The target is a toxin of the RelE/ParE family, from a type II toxin-antitoxin system in Gemmataceae; the sequence shown may be one domain of a longer protein. The binder is a 75-residue minibinder whose two helices lie against the target. Every structure and every binding result below is calculated by a model; none has been observed in an experiment.

Target sequence: MAPERTIHKSEVATADLTELADHFLERAGPAVALRFLDAAEHAFEQLVAMPRIGAVLGLDELPYEDIRRWQIDGFGRLMILYREVADGVEVIRVLHAARDIPAVLRTVPA
Starting binder: QGLSREEELRRMEEEYDQLMASVARGLAQFGRMIASAKSEESREELEEDMERFWDKAQKWALEMLAQIRKLRAAQ

The two are predicted to dock like this:
Amino acid sequence: MAPERTIHKSEVATADLTELADHFLERAGPAVALRFLDAAEHAFEQLVAMPRIGAVLGLDELPYEDIRRWQIDGFGRLMILYREVADGVEVIRVLHAARDIPAVLRTVPA
Amino acid sequence: QGLSREEELRRMEEEYDQLMASVARGLAQFGRMIASAKSEESREELEEDMERFWDKAQKWALEMLAQIRKLRAAQ
Repeated sequence: MAPERTIHKSEVATADLTELADHFLERAGPAVALRFLDAAEHAFEQLVAMPRIGAVLGLDELPYEDIRRWQIDGFGRLMILYREVADGVEVIRVLHAARDIPAVLRTVPA
Repeated sequence: QGLSREEELRRMEEEYDQLMASVARGLAQFGRMIASAKSEESREELEEDMERFWDKAQKWALEMLAQIRKLRAAQ
């Protein structure tokens, strides 16, 4: 049986995506919001296909040592924080690259 | 984990409500754009975009409902 790789989204990552979609809807209209949803879906497909494609962040605080980042094509200021797990990837956060990453990660349950 | 299952359920329900409110606003915006479309080509493109928007939103909504059902079944 070939292993099926799965994308898991944390509750906080789901909230991040909803807030971003709503932001684009309000600020740029529904066509831009739709493009964001398409781009995010494409990025998740890339991660499932190649879990190690993103750069390791290099944080030395547990449990964050294995967190990687990957950008969303067409939305270059947005990045996906994720980690490789046994059956695929776990998406931890979706944020603007300017955010204080260590501080944001400390508010997410491990 | 530090967060109770009751708090996880409440947060997921709030996120579901927020998603559905955003979906309603997006559909309303598409409706206005379609009503204002100046060409049949523009109108058709907007209608296709609205359908894709709804399809993706519905997929997300079903995923969240499945998660809510799991949390409710646990407690």

The site is mostly helical. One target helix offers Glu11, Thr14, Ala15, Leu17, Thr18, Glu19, Asp22, Leu25 and Glu26; a second offers Leu34, Leu37, Asp38, Ala40 and Glu41. Pro30 lies near the turn between them, and Lys9 sits on a neighbouring strand. The surface is therefore greasy in patches and ringed by acids. In the starting model, binder helix 1 runs along the first target helix, with Arg25 paired to Asp22 and Glu26, while helix 2 covers the second with Arg52, Phe53, Lys56 and Trp60.

Problem 1. The starting binder is the best design so far. R11L falls on helix 1, K56L and W60F on helix 2. What do these three substitutions do together?

Solution. Predicted binding stays about level, so the starting binder is kept. Lys56 packed on target Leu34, Leu37 and Asp38 and paired with Asp38 and Glu41; Leu56 keeps only the packing on Leu37 and Asp38. Phe60 still reaches Leu17 and adds Thr14 and Thr18, but gives up Leu37. Arg11 had little contact to lose. Perhaps the greasy contacts kept offset the charge pairs lost.

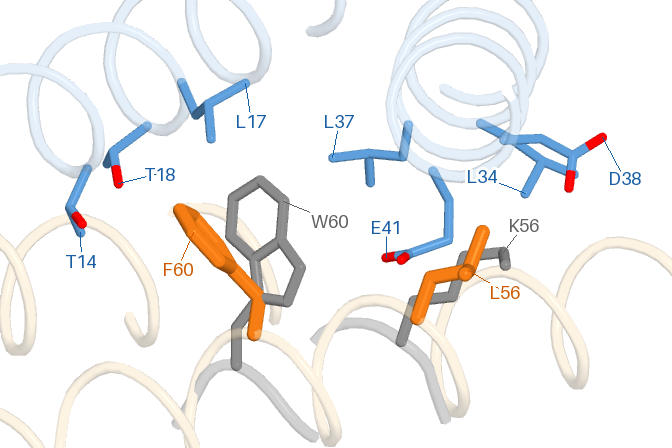
K56L and W60F beside target Leu17, Leu34, Leu37 and Asp38, with old side chains gray, new ones orange and target residues blue. Each close-up shows one of several predicted models, with close polar atoms joined by dashes; the discussion ignores those that don't recur across predictions.

Problem 2. S22H is on helix 1; R52E and M64S are on helix 2. How does this design compare?

Solution. It comes out behind in the prediction and is dropped. Ser22 hydrogen-bonded to target Asp22, Arg52 paired with Asp38 and packed on Leu34, and Met64 packed on Thr14. The new complex has no reliable modelled pose, so its contacts can't be read. R52E probably hurts, since it sets a negative charge near Asp38, but the three substitutions are not separated.

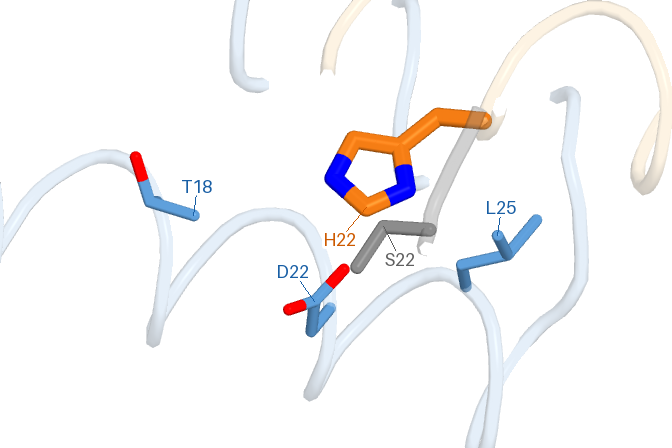
S22H, with target Thr18, Asp22 and Leu25.

Problem 3. R25L removes a charge from helix 1, F53W enlarges an aromatic ring on helix 2, and E63Q neutralises an acid further along helix 2. Is the trio an advance?

Solution. No: the model ranks it lower, and the best design so far is unchanged. Arg25 had paired with target Asp22 and Glu26, Phe53 packed on Leu37, and Glu63 lay loosely near Lys9. The likeliest loss is the positive charge facing two acids, although the prediction gives no trustworthy pose and no single culprit.

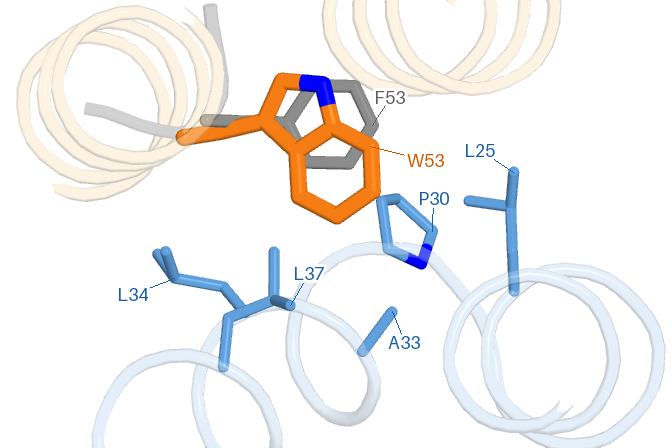
F53W, with target Leu25, Pro30, Ala33, Leu34 and Leu37.

Problem 4. All three substitutions here are on helix 1: L19Q, R25N and M33I. What follows?

Solution. The design is predicted to impair binding, and it is not carried forward. Leu19 made only slight contact with target Thr18, Met33 packed on Pro30, and Arg25 held its two acids. Asparagine is polar but uncharged, so it cannot replace those salt bridges, which may be part of the answer. The new arrangement is too uncertain to say more.

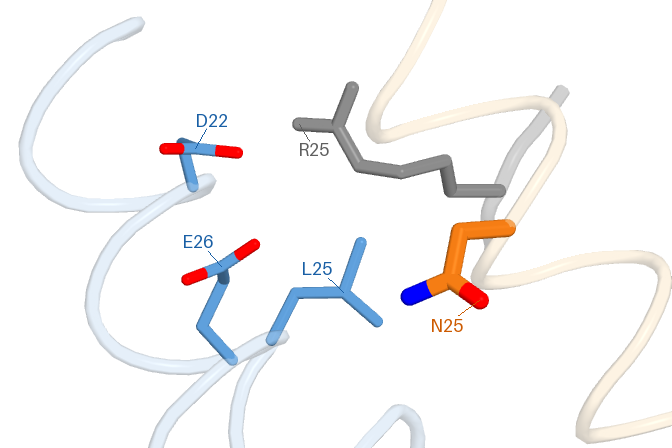
R25N, with target Asp22, Leu25 and Glu26.

Problem 5. Helix 1 now takes E8T, L19F and R25F. Two of the newcomers are aromatic. Does the design gain?

Solution. It falls behind in the prediction, so the starting binder remains in place. Glu8 sat close to target Glu11, an unfavourable pairing of like charges that threonine would relieve. Against that, Phe25 cannot pair with Asp22 and Glu26 as Arg25 did. That loss may outweigh the rest, but with no dependable pose the effect of L19F stays hidden.

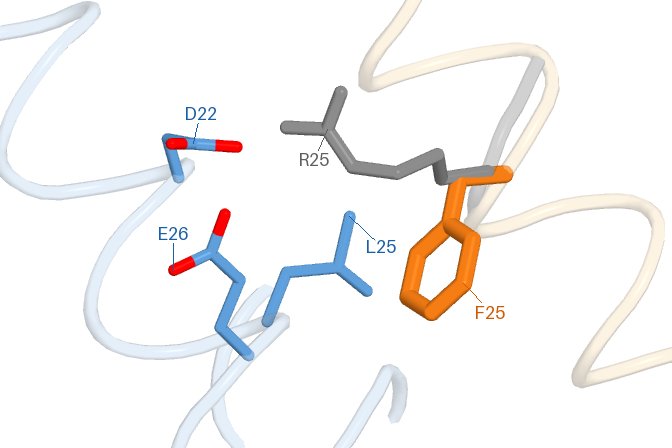
R25F, with target Asp22, Leu25 and Glu26.

Problem 6. F30M swaps a ring for a flexible chain on helix 1, and D49W puts a large ring in place of a small acid at the start of helix 2. What is the result?

Solution. Binding is predicted to be worse, and neither substitution is kept. Phe30 packed on target Pro30, and Asp49 on Leu34. Tryptophan is far bulkier than aspartate and may not fit where Asp49 did, but the model offers no firm pose to confirm this, and F30M could equally be to blame.

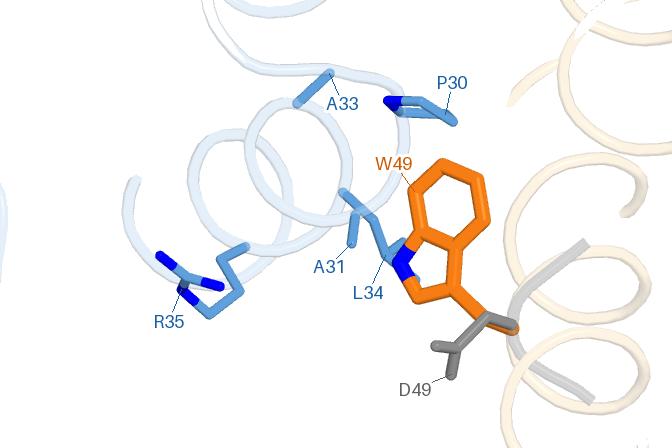
D49W laid onto the earlier design's pose, with target Pro30, Ala31, Ala33, Leu34 and Arg35.

Problem 7. A single substitution, E8D, shortens an acidic side chain near the start of helix 1. Does it matter?

Solution. Hardly: the prediction is about even, and the best design so far stands. Glu8 lay near target Glu11, acid facing acid. Aspartate carries the same negative charge, so the mismatch probably persists, which fits the lack of change. The pose itself is not modelled with confidence.

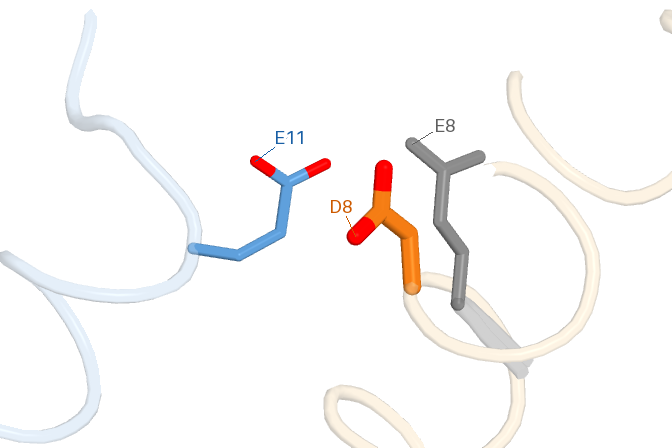
E8D, with target Glu11.

Problem 8. Two neighbours in the middle of helix 1 change: Q18K adds a positive charge and L19F a ring. How does the design fare?

Solution. It is predicted to improve binding by a large margin and becomes the best design so far. Leu19 had only grazed target Thr18; Phe19 packs on it. Lys18 finds no steady partner. Elsewhere, Glu15 gains a hydrogen bond to Thr18, Phe53 reaches Leu34 and Trp60 reaches Ala40, while Lys56 loses Leu34. The larger surface of phenylalanine is a plausible cause, though Q18K came with it.

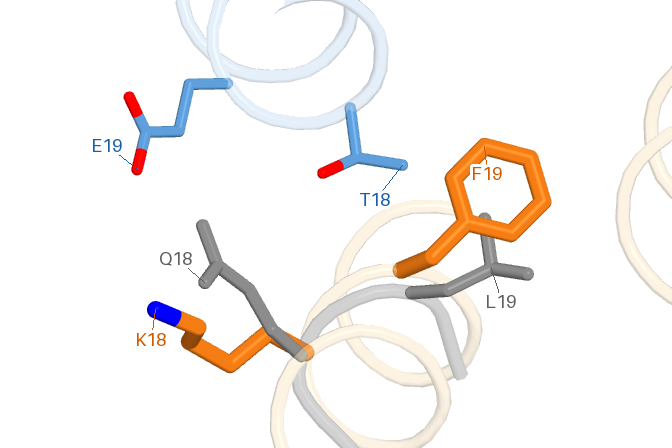
Q18K and L19F, with target Thr18 and Glu19.

Problem 9. On this new background, S22K alone replaces a small polar residue of helix 1 with a long, charged one. What happens?

Solution. Predicted binding drops sharply, and Ser22 stays. It hydrogen-bonds to target Asp22 and packs against it. A lysine might be expected to suit an acid, so charge alone does not account for the fall; its extra bulk may be the trouble. No confident pose exists to settle the point.

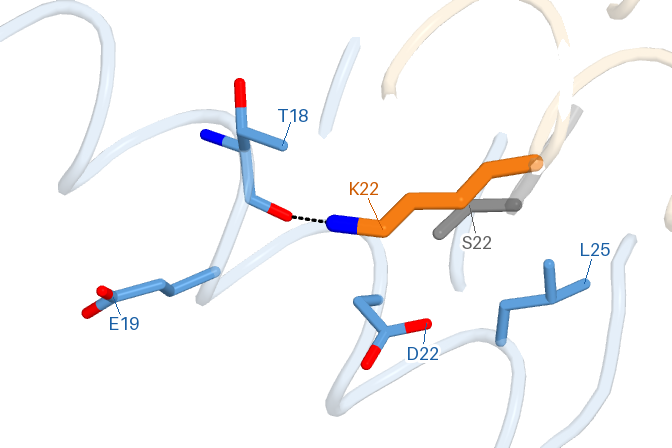
S22K, with target Thr18, Glu19, Asp22 and Leu25.

Problem 10. Q29N shortens a side chain on helix 1, and E63R reverses a charge on helix 2. Where does the design land?

Solution. Far behind in the prediction; both are discarded. Gln29 had packed on target Leu25 and Pro30, and Glu63 now formed a salt bridge with Lys9. Arginine there would set positive against positive, a probable source of harm, but the shorter Asn29 may contribute too, and the modelled pose is unreliable.

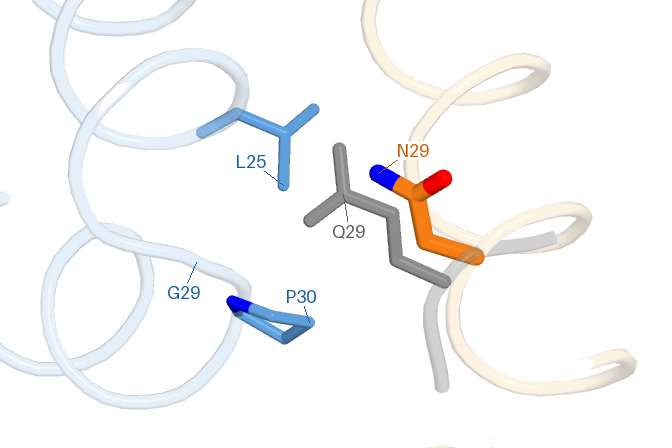
Q29N, with target Leu25, Gly29 and Pro30.

Problem 11. Q75L alters the binder's last residue, in a loop beyond helix 2. Does the interface respond?

Solution. Barely: the two designs are predicted to be about equal, and Gln75 is retained. Neither residue has a steady contact with the target, which is reason enough for a flat result. A new contact between Glu8 and target Glu11 appears elsewhere, without evident benefit.

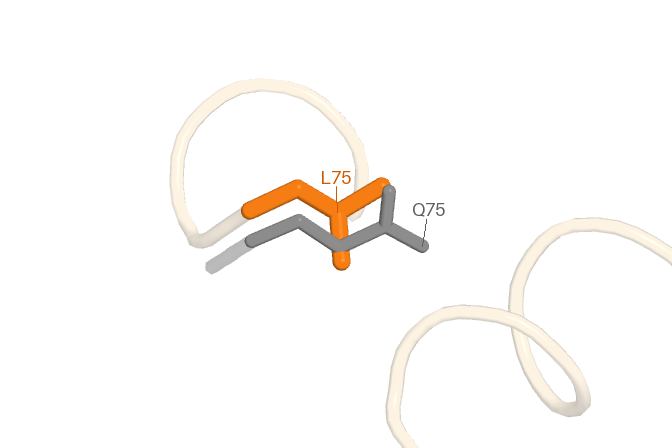
Q75L, where no target residue is close enough to be drawn.

Problem 12. K56I, by itself, turns a long charged side chain on helix 2 into a compact greasy one. Better or worse?

Solution. Much better in the prediction, and Ile56 joins the best design so far. Lys56 packed on target Leu37, Asp38 and Glu41 and paired with both acids. Isoleucine gives up the pairing but packs on the same three residues, while Phe30 gains Leu34, Trp60 gains Phe36 and Gln29 loses Leu25. A nonpolar side chain beside Leu37 seems worth more here than the charge pairs.

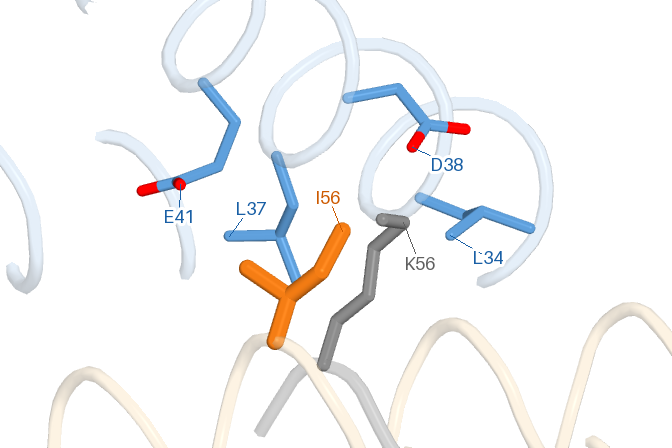
K56I, with target Leu34, Leu37, Asp38 and Glu41.

Problem 13. Helix 1 is trimmed twice, by S22A and F30L. Can it afford the loss?

Solution. Not according to the model, which puts the design far behind; the best so far is untouched. Ala22 loses the hydrogen bond to target Asp22 and makes only slight contact there. Leu30 still packs on Pro30 but no longer on Leu34, and Met64 lets go of Thr18. Lost surface and lost polarity may both count, and the pair cannot be untangled.

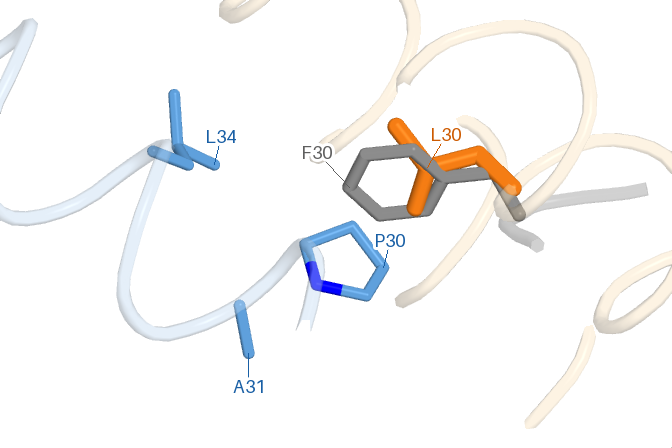
F30L, with target Pro30, Ala31 and Leu34.

Problem 14. E8R reverses a charge near the start of helix 1, Q29M makes the same helix greasier, and E40S falls near the start of helix 2. What is the combined effect?

Solution. The design comes out ahead in the prediction and is the new best. Where Glu8 faced target Glu11 with like charge, Arg8 packs on it and forms a salt bridge. Met29 packs on Leu25 as well as Pro30, where Gln29 had only Pro30. Residue 40 touches nothing steadily before or after. Opposite charge at position 8 is a natural explanation, but Q29M may share the credit.

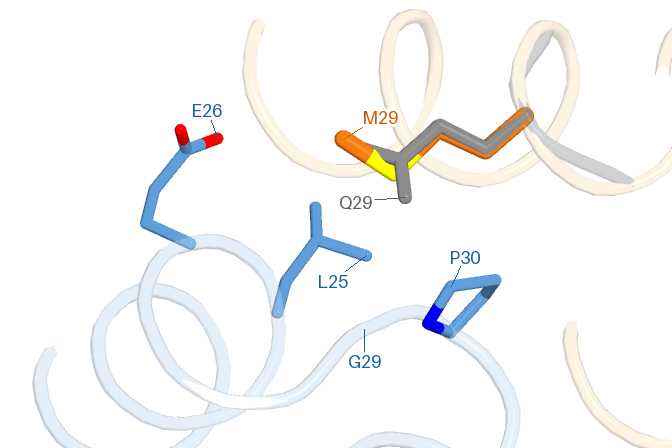
Q29M, with target Leu25, Glu26, Gly29 and Pro30.

Problem 15. R8N, E15P and F19G all fall on helix 1. How well does the helix tolerate them?

Solution. Badly: binding is predicted to be far weaker, and all three are rejected. Asn8 has no steady contact where Arg8 paired with target Glu11. Pro15 still packs on Ala15 but loses the hydrogen bond to Thr18, and Gly19 scarcely meets Thr18. Proline and glycine also tend to disrupt helices, a likely factor, though the three effects are mixed.

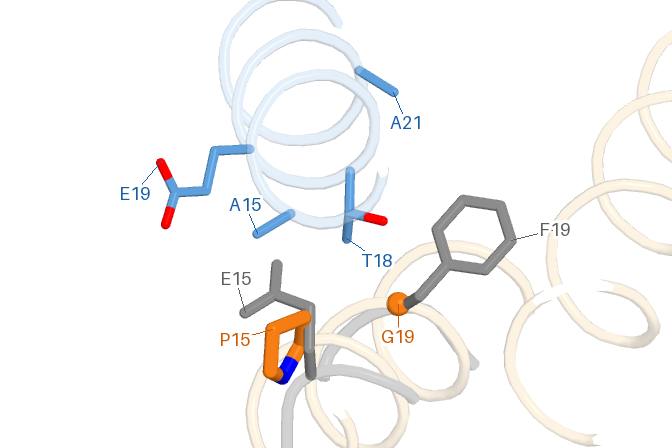
E15P and F19G, with target Ala15, Thr18, Glu19 and Ala21.

Problem 16. On helix 2, I56L exchanges one greasy side chain for another, and Q67D swaps an amide for a shorter acid. Does the balance shift?

Solution. It does not, to any clear extent; the prediction is about level and the best design so far remains. Leu56 keeps target Leu37 and Asp38 but drops Glu41. Asp67 loses both hydrogen bonds of Gln67, to Thr14 and to the backbone of Lys9. The contacts alone would suggest a loss, so they do not explain this result.

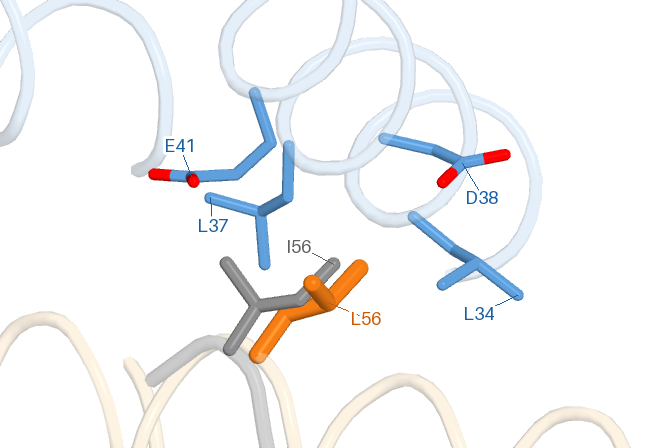
I56L, with target Leu34, Leu37, Asp38 and Glu41.

Problem 17. G26A adds a single methyl group to helix 1. Is it noticed?

Solution. Only in the contacts: predicted binding is about the same, and Gly26 stays. Glycine brushed target Leu25 and Pro30, whereas alanine packs on Leu25. One methyl group is a small addition, which may be why the ranking does not move.

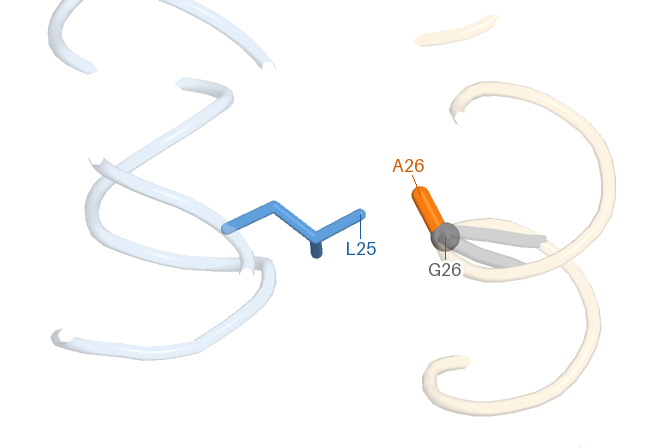
G26A, with target Leu25.

Problem 18. S22I, alone, puts a branched greasy side chain in the middle of helix 1. What does the model say?

Solution. It calls the two designs about equal, so Ser22 is kept. Isoleucine loses the hydrogen bond to target Asp22 but packs on Thr18, Ala21 and Asp22. Glu15 gives up its hydrogen bond to Thr18, and Met64 its packing there, while Trp60 gains Glu41. New greasy contact probably makes up for lost polar contact.

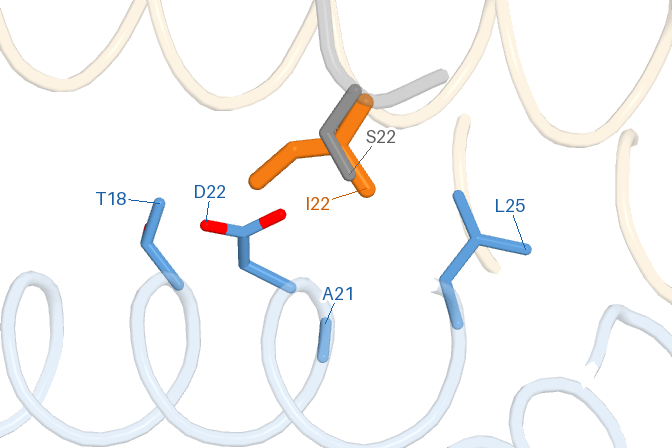
S22I, with target Thr18, Ala21, Asp22 and Leu25.

The overall best is the design from Problem 14, predicted to bind far better than the start. It carries E8R, Q18K, L19F, Q29M, E40S and K56I.

Final binder: QGLSREERLRRMEEEYDKFMASVARGLAMFGRMIASAKSSESREELEEDMERFWDIAQKWALEMLAQIRKLRAAQ

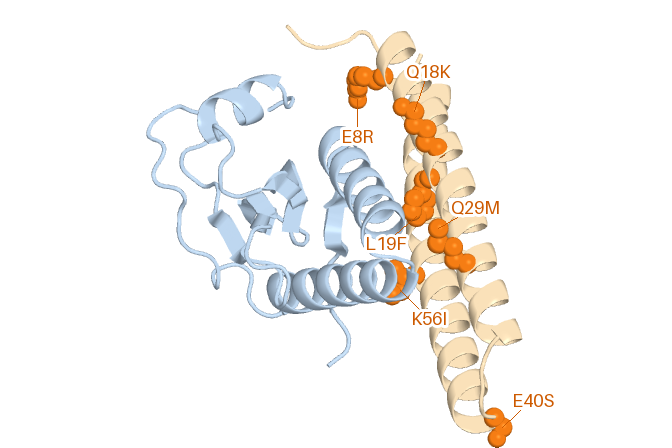
The whole final complex, target pale blue and binder pale orange, with the side chains that differ from the start as orange spheres.

What does this target want from a binder? The predictions favor greasy side chains over its greasy patches and positive charge beside its acids. The clearest case is position 56, where isoleucine alone brought a large predicted gain over lysine next to target Leu37; leucine looks tolerable there, though it was tried only in company. At position 19, phenylalanine covers Thr18 in the best design, but its gain came alongside Q18K, and it did not rescue a design that had lost Arg25.

Arginine suits position 8, facing Glu11, and position 25, facing Asp22 and Glu26. Every design without Arg25 fell behind, though always with other substitutions present. Glu63, facing Lys9, is the acidic counterpart, with the same doubt. Phe30 and Met29 appear to serve the Leu25, Pro30 and Leu34 patch, again without isolated proof. Position 22 accepts serine or isoleucine, but lysine there is predicted to be very costly.

What to avoid, then, is like charge against the target's acids or Lys9, shortened side chains at the packing positions, and proline or glycine within helix 1. Positions 26 and 75 matter little in the changes tried.